Variants of a minibinder against the eIF-4F 25 kDa subunit

The binder covers one edge of a beta sheet in the eIF-4F 25 kDa subunit, the mRNA cap-binding protein. This surface includes an exposed strand, nonpolar side chains from neighboring helices, and loops rich in charged and polar residues. The 81-residue minibinder lays its fourth strand along the edge, pairing backbone to backbone. All structures and effects on binding described here are computed, not measured.

Target sequence: MRENEPLSANILALPLYNHIEPASKLKVGCDYSMFKSGIKPMWEDEHNCRGGRWLINLNKQQRSIELDGFWMEVLMLLIGEAFEEHSDEVCGAVVNVRSKGDKIGVWTADAKKSDSIMKIGQTLKERLNIPRLTNIGFQAHTDTMVKSGSTAKNRYTV

Starting design: MSDDIYKVKIDKKKGYKKLPGYFGYIDESDLDEIPDDFNVSLKILENGFALYITVPVKYYDETAKSLKKKGEKFSIHDFNQ

Predicted structure:
Amino acid sequence: MRENEPLSANILALPLYNHIEPASKLKVGCDYSMFKSGIKPMWEDEHNCRGGRWLINLNKQQRSIELDGFWMEVLMLLIGEAFEEHSDEVCGAVVNVRSKGDKIGVWTADAKKSDSIMKIGQTLKERLNIPRLTNIGFQAHTDTMVKSGSTAKNRYTV
Amino acid sequence: MSDDIYKVKIDKKKGYKKLPGYFGYIDESDLDEIPDDFNVSLKILENGFALYITVPVKYYDETAKSLKKKGEKFSIHDFNQ
Repeated sequence: MRENEPLSANILALPLYNHIEPASKLKVGCDYSMFKSGIKPMWEDEHNCRGGRWLINLNKQQRSIELDGFWMEVLMLLIGEAFEEHSDEVCGAVVNVRSKGDKIGVWTADAKKSDSIMKIGQTLKERLNIPRLTNIGFQAHTDTMVKSGSTAKNRYTV
Repeated sequence: MSDDIYKVKIDKKKGYKKLPGYFGYIDESDLDEIPDDFNVSLKILENGFALYITVPVKYYDETAKSLKKKGEKFSIHDFNQ
């Protein structure tokens, strides 16, 4: 229930928001990353290396319309531990500002914990108001690092 | 302010490269946007989380000036350690 979320979680998000540019104002090629203390924002970190990310692709038009709202909601979900018992699986989130389309990734610790991954993805889709017909996918980091001319595989979809 | 700047080397045939200190992934859609030059990560600590701002090195001075103007304390993060 959103009505019962701790006020302190929302307050923590506000200081960061008031002191940095919105993601949509970053120059192309720039990123924000928000990770739990002790977790490096790199797939090689011991907390990340067995995990993956829910990937949200935005088109160019969405940058001025939805990107900042999506990014803020993701930050609030992380800080507010909105994934309930699955919140321990969340490592952090990344927004990439790119000319071909922006990306938001929510990183989780263990790509084998299917129940946690699915709950996190379902919560993301609902809280970001992503349309039911628009799928988002989860990619294990090890699959993303495999090239061979293939696109990364979605291990899960919601 | 020169301590943690490092060069990202990109293998365009693979669309990404496992390089120390680079955030996330550089896939094929990013190759034309990410220069061969350096990237810099600015770390801002916040209650139980760390926020990182990653920019190509050419944007560092204006990014740092903007953060100082808004009163933010930051450090350059060295992911090679």

Each mutant is built on and compared with the best design so far, initially the starting design. Changes always refer to binder residues.

F49Y/Y52N leaves predicted binding about the same. Binder Tyr49 keeps phenylalanine's place against target Met34, Phe35, Lys36, Leu78 and Ile79, adding a hydrogen bond to the Leu78 backbone. Farther along the fourth strand, Asn52 trades ring contact with target Ser33 for a hydrogen bond, with backbone pairing intact. Neither change is kept.

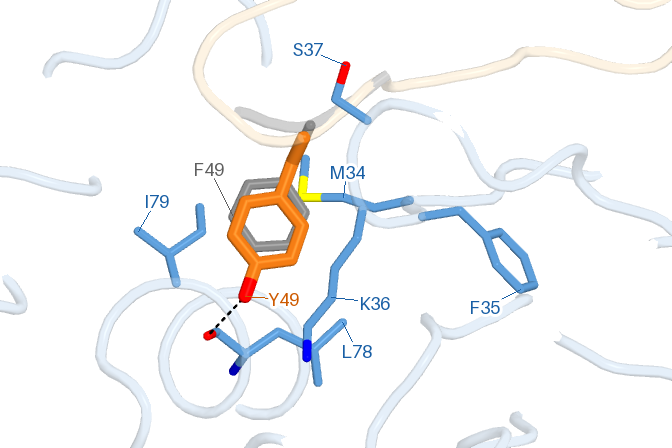
F49Y, with the old side chain gray, the new one orange, and target residues including Met34, Leu78 and Ile79 blue. Only one of the repeated predictions is pictured each time, with dashes for its possible hydrogen bonds; the description keeps to bonds found in a majority of the models.

I34Y/E72I is predicted to improve binding. Binder Ile34, in a loop, only grazes target Gly29 and Arg98, whereas tyrosine lies against Arg98 and hydrogen bonds to it. Binder Ile72 touches target His19, as the glutamate did. A polar aromatic ring suits arginine and may explain the gain, though the changes are not tested separately. Both are carried forward.

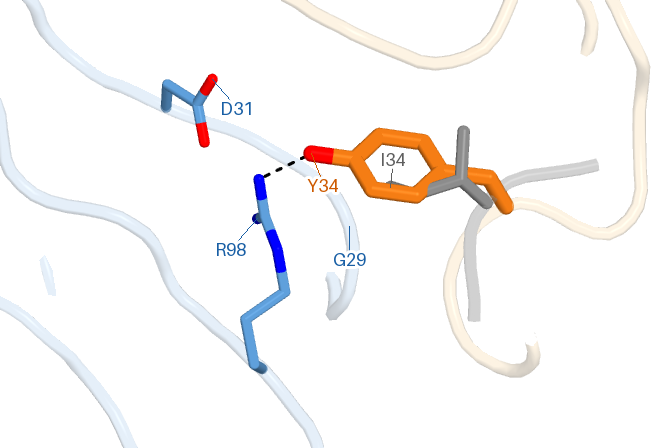
I34Y beside target Gly29, Asp31 and Arg98.

V55L makes little difference to the calculation. Either side chain at this fourth-strand position rests on target Cys30, and the extra carbon finds no new partner. Val55 stays.

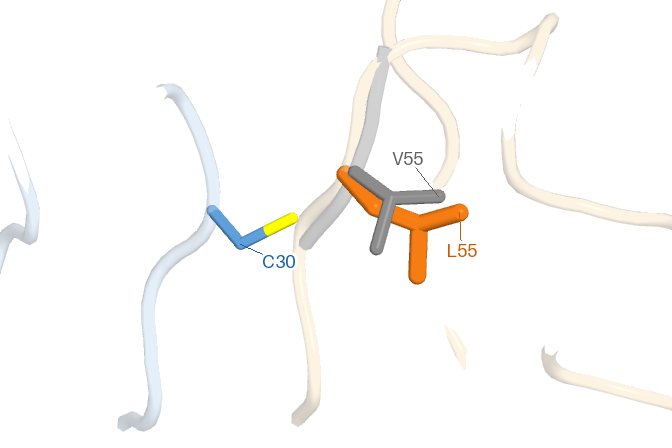
V55L beside target Cys30.

With G48Y/F49A, predicted binding is much weaker. Binder Ala49 still reaches target Met34 but gives up the ring's contacts with Phe35, Lys36, Leu78 and Ile79. In the preceding loop, Tyr48 meets target Leu7 but loses part of glycine's backbone bonding to target Ser37. Uncovering a largely nonpolar patch is probably costly, although either change could contribute. Both are dropped.

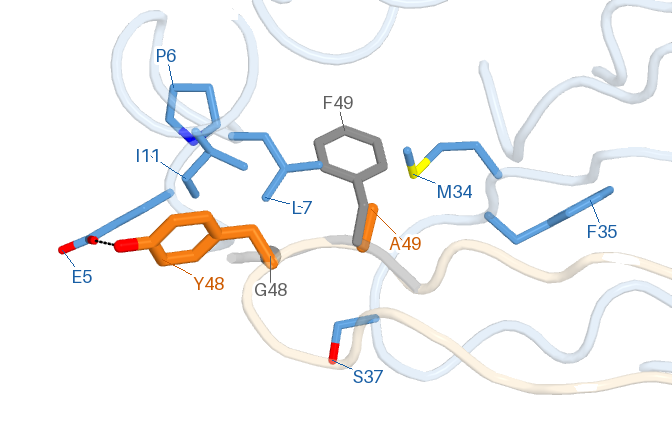
G48Y/F49A with target residues including Leu7, Met34, Phe35 and Ser37.

F23Y is neither favored nor disfavored by the calculation. In this binder loop, phenylalanine just brushes target Met42, while tyrosine settles against Pro41 and Met42. The added contact brings no clear benefit, and Phe23 remains.

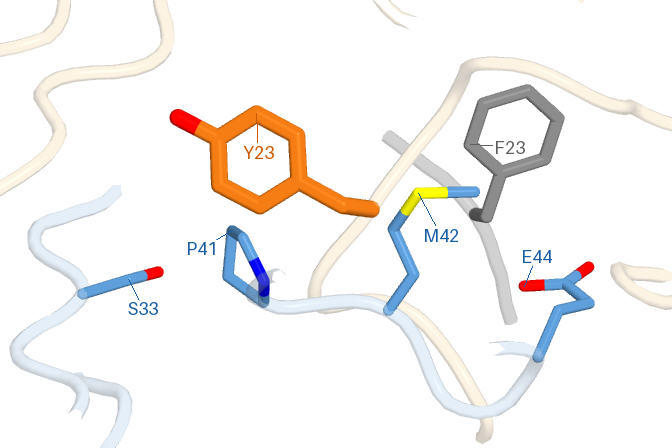
F23Y near target Ser33, Pro41, Met42 and Glu44.

E33D/E46L gives stronger predicted binding. In the binder's second helix, the shorter Asp33 keeps hydrogen bonds to target Ser99 and gains contact with Val28, while letting go of Arg98 and Lys100. On the third strand, Glu46 hardly reaches target Ser37, but leucine lies against target Leu16 and Met34. Replacing a charge beside these nonpolar residues plausibly helps, though the credit cannot be divided. Both changes join the best design so far.

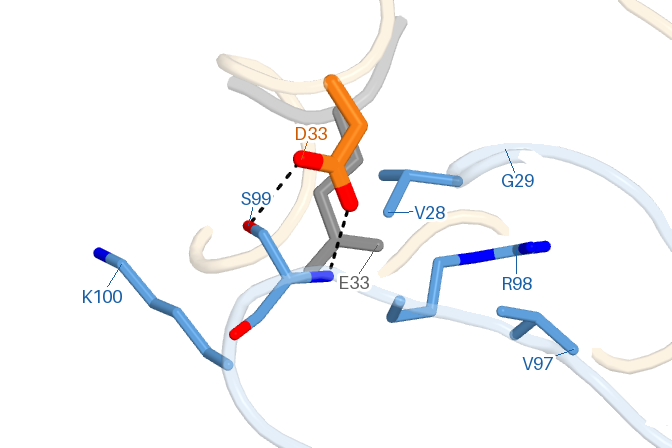
E33D with target residues including Val28, Arg98, Ser99 and Lys100.

F49Y/E62Y is predicted to impair binding. Binder Tyr49 again adds a hydrogen bond to the backbone of target Leu78. In the third helix, Tyr62 touches target Lys27 but cannot replace glutamate's salt bridge to it. Since F49Y is tolerated alongside Y52N, the lost charge pair is the likelier cause, although it is not isolated. The mutant is set aside.

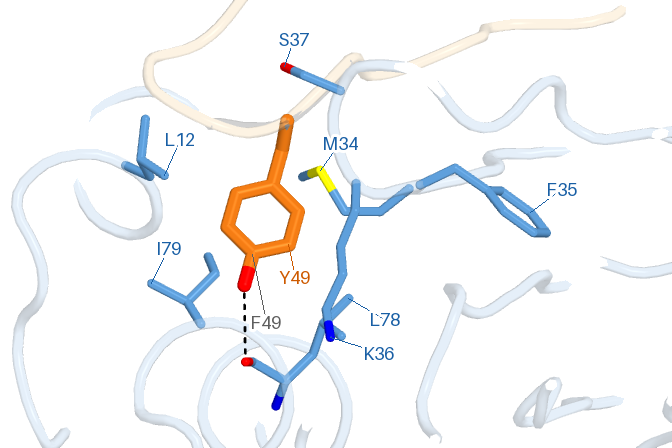
F49Y with target residues including Leu12, Met34, Leu78 and Ile79.

For I53V/F79I, predicted binding is essentially unchanged. Binder Val53 on the pairing strand still meets target Tyr32, and binder Ile79 in a loop still meets target Met42, adding a backbone hydrogen bond to Lys40. Smaller nonpolar side chains appear adequate here, but neither is adopted.

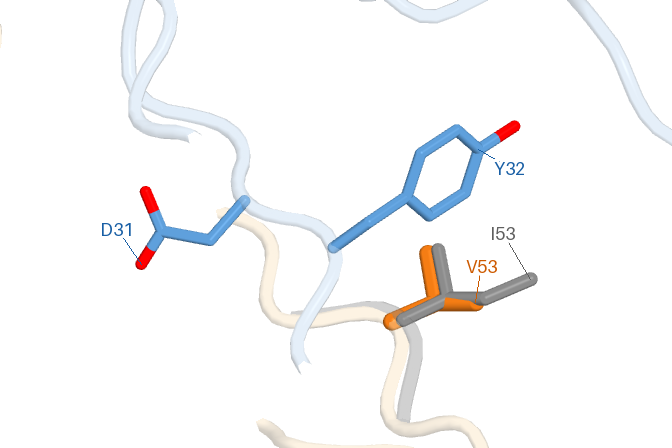
I53V beside target Asp31 and Tyr32.

The calculation disfavors T54Y/Y59W. Binder Tyr54 keeps threonine's backbone pairing and contact with target Asp31, and Trp59 in the third helix rests on target Lys27 as tyrosine did. The contacts do not explain the loss. Thr54 and Tyr59 are retained.

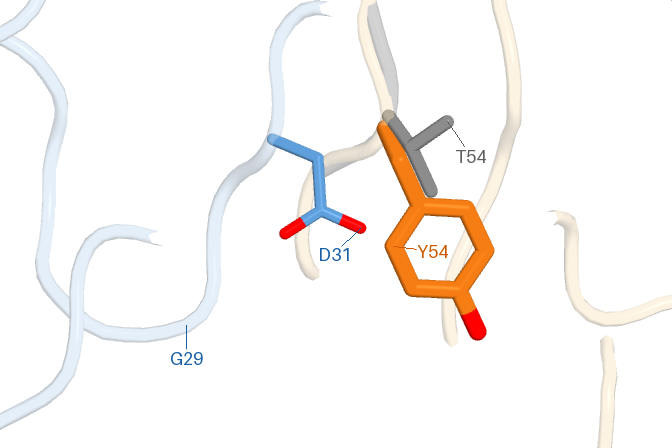
T54Y beside target Gly29 and Asp31.

G21K/F23P has little effect on predicted binding. Binder Lys21 touches target Met42 in place of glycine's backbone hydrogen bond to Glu44. Binder Pro23 keeps contact with target Pro41 but loses Ser33, both of which phenylalanine touches in the current model. This part of the loop seems tolerant. Neither change is kept.

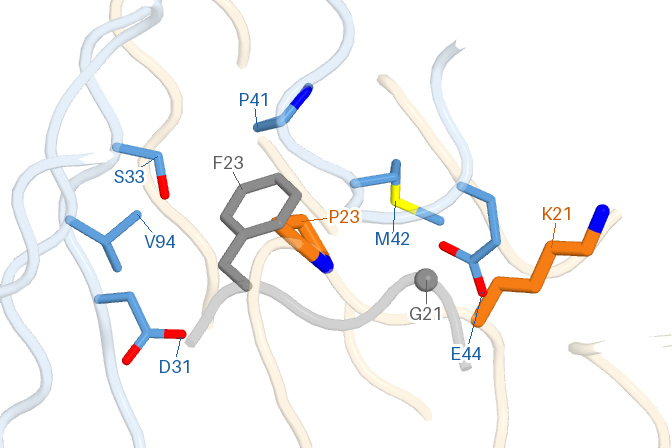
G21K/F23P with target residues including Ser33, Pro41, Met42 and Glu44.

G48Y alone weakens predicted binding. The backbone hydrogen bonds to target Ser37 survive, so the contacts offer no clear reason. The turn into the binder's fourth strand may need a backbone shape that glycine adopts more easily. The loss is smaller than for G48Y/F49A, suggesting that removing the ring adds its own cost in that earlier mutant. Gly48 stays.

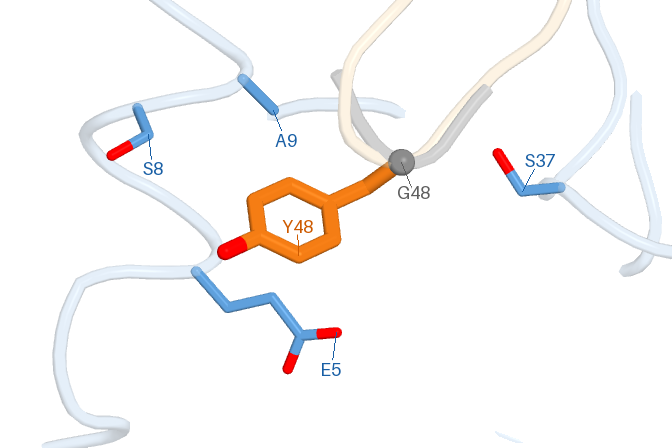
G48Y near target Glu5, Ser8, Ala9 and Ser37.

S29E is favored by the calculation. This second-helix position makes a backbone hydrogen bond to target Lys100 both before and after, but the binder shifts on the target. Binder Tyr22 gains contact with target Asp31 and a hydrogen bond to Arg98, while binder Tyr25 leaves target Arg53 and switches its hydrogen bond from His141 to Glu44. Extra negative charge near target Lys100 and Lys103 may help, although Glu29 forms no salt bridge. The change is carried forward.

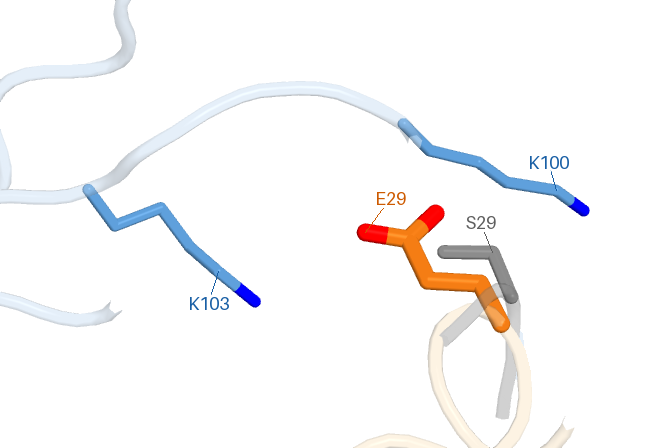
S29E beside target Lys100 and Lys103.

With Y22L/L46D, predicted binding is weaker. Binder Leu22 lacks tyrosine's hydrogen bonds to target Asp31 and Arg98 and only skims Pro41 and Met42. Binder Asp46 hydrogen bonds to target Ser37 but abandons Leu12 and Met34, and the binder repositions. Lost polar bonds and lost nonpolar cover could each matter. Both changes are discarded.

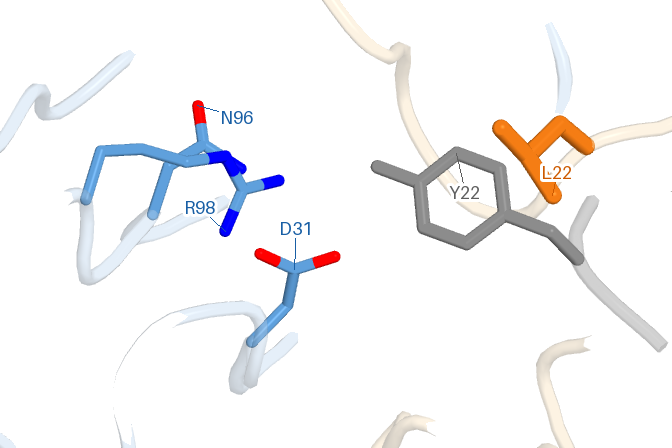
Y22L near target Asp31, Asn96 and Arg98.

D30P/D33V is predicted to impair binding severely. Binder Asp30 forms salt bridges with target Arg98 and Lys103, whereas proline makes no lasting contact. Binder Val33 touches target Arg98 but loses aspartate's hydrogen bonds to Ser99, and the binder moves. Removing acids from beside this basic surface probably hurts, and proline may also distort the second helix. Both aspartates stay.

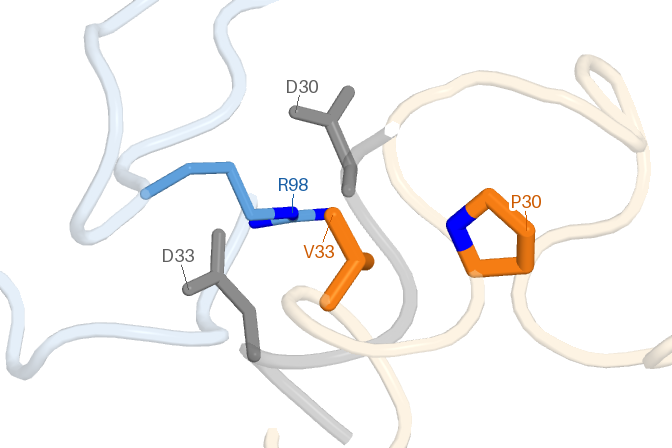
D30P/D33V near target Arg98, with the old binder overlaid on the new pose.

F23L/I72Q is disfavored by the calculation. Binder Phe23 now spans target Lys40, Pro41 and Met42, while leucine reaches only Met42. Binder Gln72 meets target His19 in place of isoleucine's contact with Ile20, and binder Tyr22 loses its hydrogen bond to target Arg98. Given the earlier tolerance for tyrosine and proline at position 23, the loss of Ile72 may matter more, but this is uncertain. Neither change is adopted.

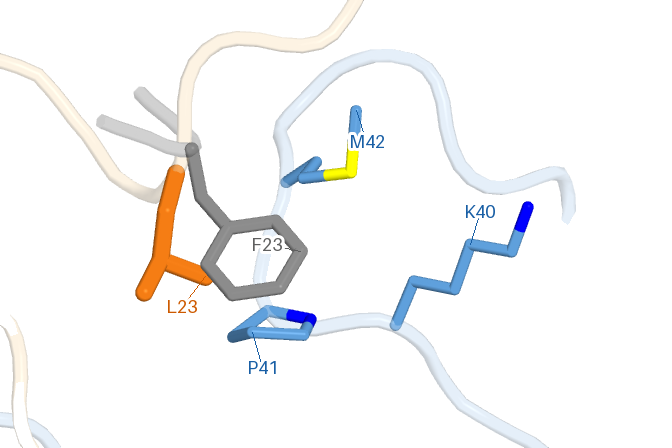
F23L beside target Lys40, Pro41 and Met42.

K14T/F49I makes predicted binding much weaker. Binder Lys14, in a loop, is only marginally in contact with target Lys147 and Ser148, and threonine has no consistent partner. Binder Ile49 keeps target Met34 but loses Leu12, Phe35, Lys36, Leu78, Ile79 and the backbone hydrogen bond to Ser37, and the binder shifts. The resemblance to G48Y/F49A points to the missing ring as the probable cause. The mutant is dropped.

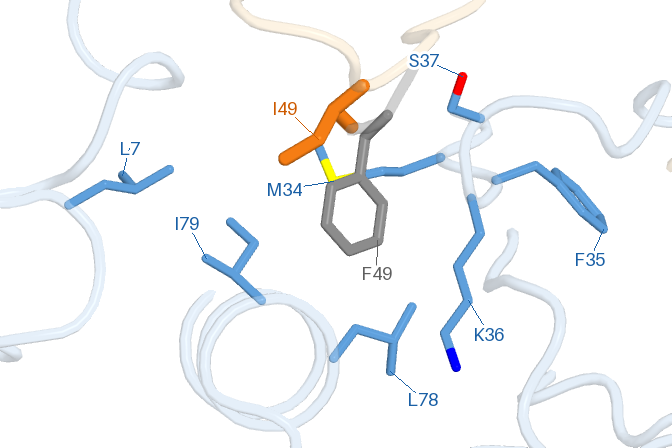
F49I with target residues including Met34, Phe35, Leu78 and Ile79.

G15H/I72L is predicted to impair binding. Binder Gly15 sits at the fringe of the target loop from Lys147 to Gly149, where histidine finds no stable contact. Binder Leu72 touches target His19 instead of Ile20, as Gln72 does, and binder Tyr22 loses its hydrogen bonds to target Asp31 and Arg98. Side-chain shape at position 72 may therefore count, though replacing the glycine could also contribute. Neither change is kept.

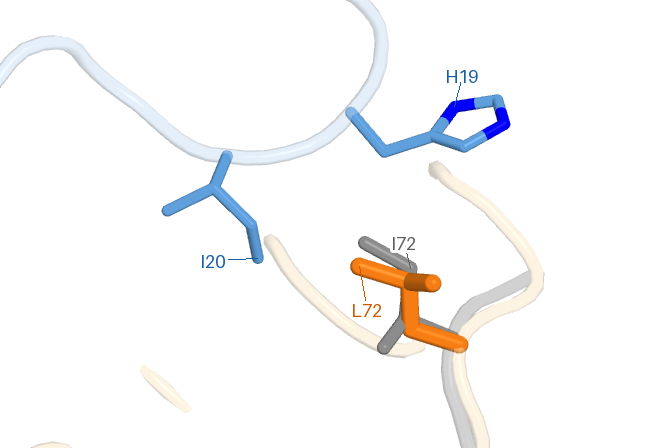
I72L beside target His19 and Ile20.

The best design overall carries S29E/E33D/I34Y/E46L/E72I. Its predicted binding is much stronger than that of the starting design, and its interface is modelled with confidence.

Final design: MSDDIYKVKIDKKKGYKKLPGYFGYIDEEDLDDYPDDFNVSLKILLNGFALYITVPVKYYDETAKSLKKKGIKFSIHDFNQ

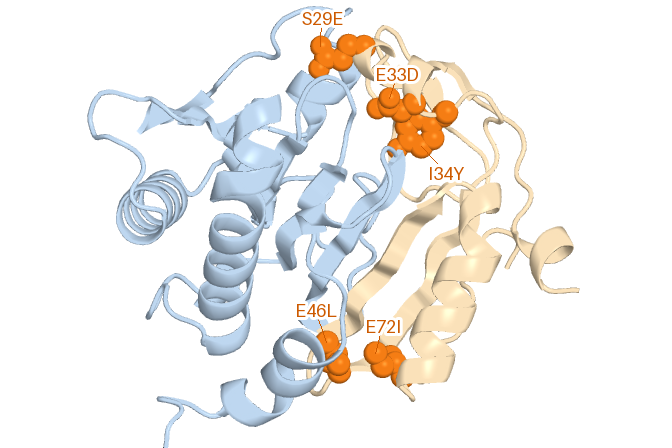
The whole final complex, with the target pale blue, the binder pale orange, and side chains that differ from the start as orange spheres.

Against this target, the predictions favor a binder whose backbone, from Gly48 to Thr54, pairs with target Ser37, Phe35, Ser33 and Asp31. They favor glycine at binder position 48 and an aromatic ring at 49, phenylalanine or apparently tyrosine, reaching across target Met34 to Leu78 and Ile79. Nearby, the preferred design uses nonpolar side chains: binder Leu46 against target Leu12 and Met34, and binder Ile72 against target Ile20.

Facing the target's basic stretch from Arg98 to Lys103, the predictions favor an acidic binder helix with Glu29, Asp30 and Asp33, supported by tyrosines at 22 and 34 that hydrogen bond to target Arg98. Binder Glu62 likewise matches the charge of target Lys27. Binder positions 21, 23, 52, 53, 55 and 79 appear to accept some variation.

Most changes come in pairs, so individual roles are largely inferred. The calculations most strongly disfavor mutants that lose the ring at binder position 49 or the acids at 30 and 33. They also argue against tyrosine at 48, against enlarging 54 and 59 together, and against combinations that give up Tyr22, Leu46, Glu62 or Ile72.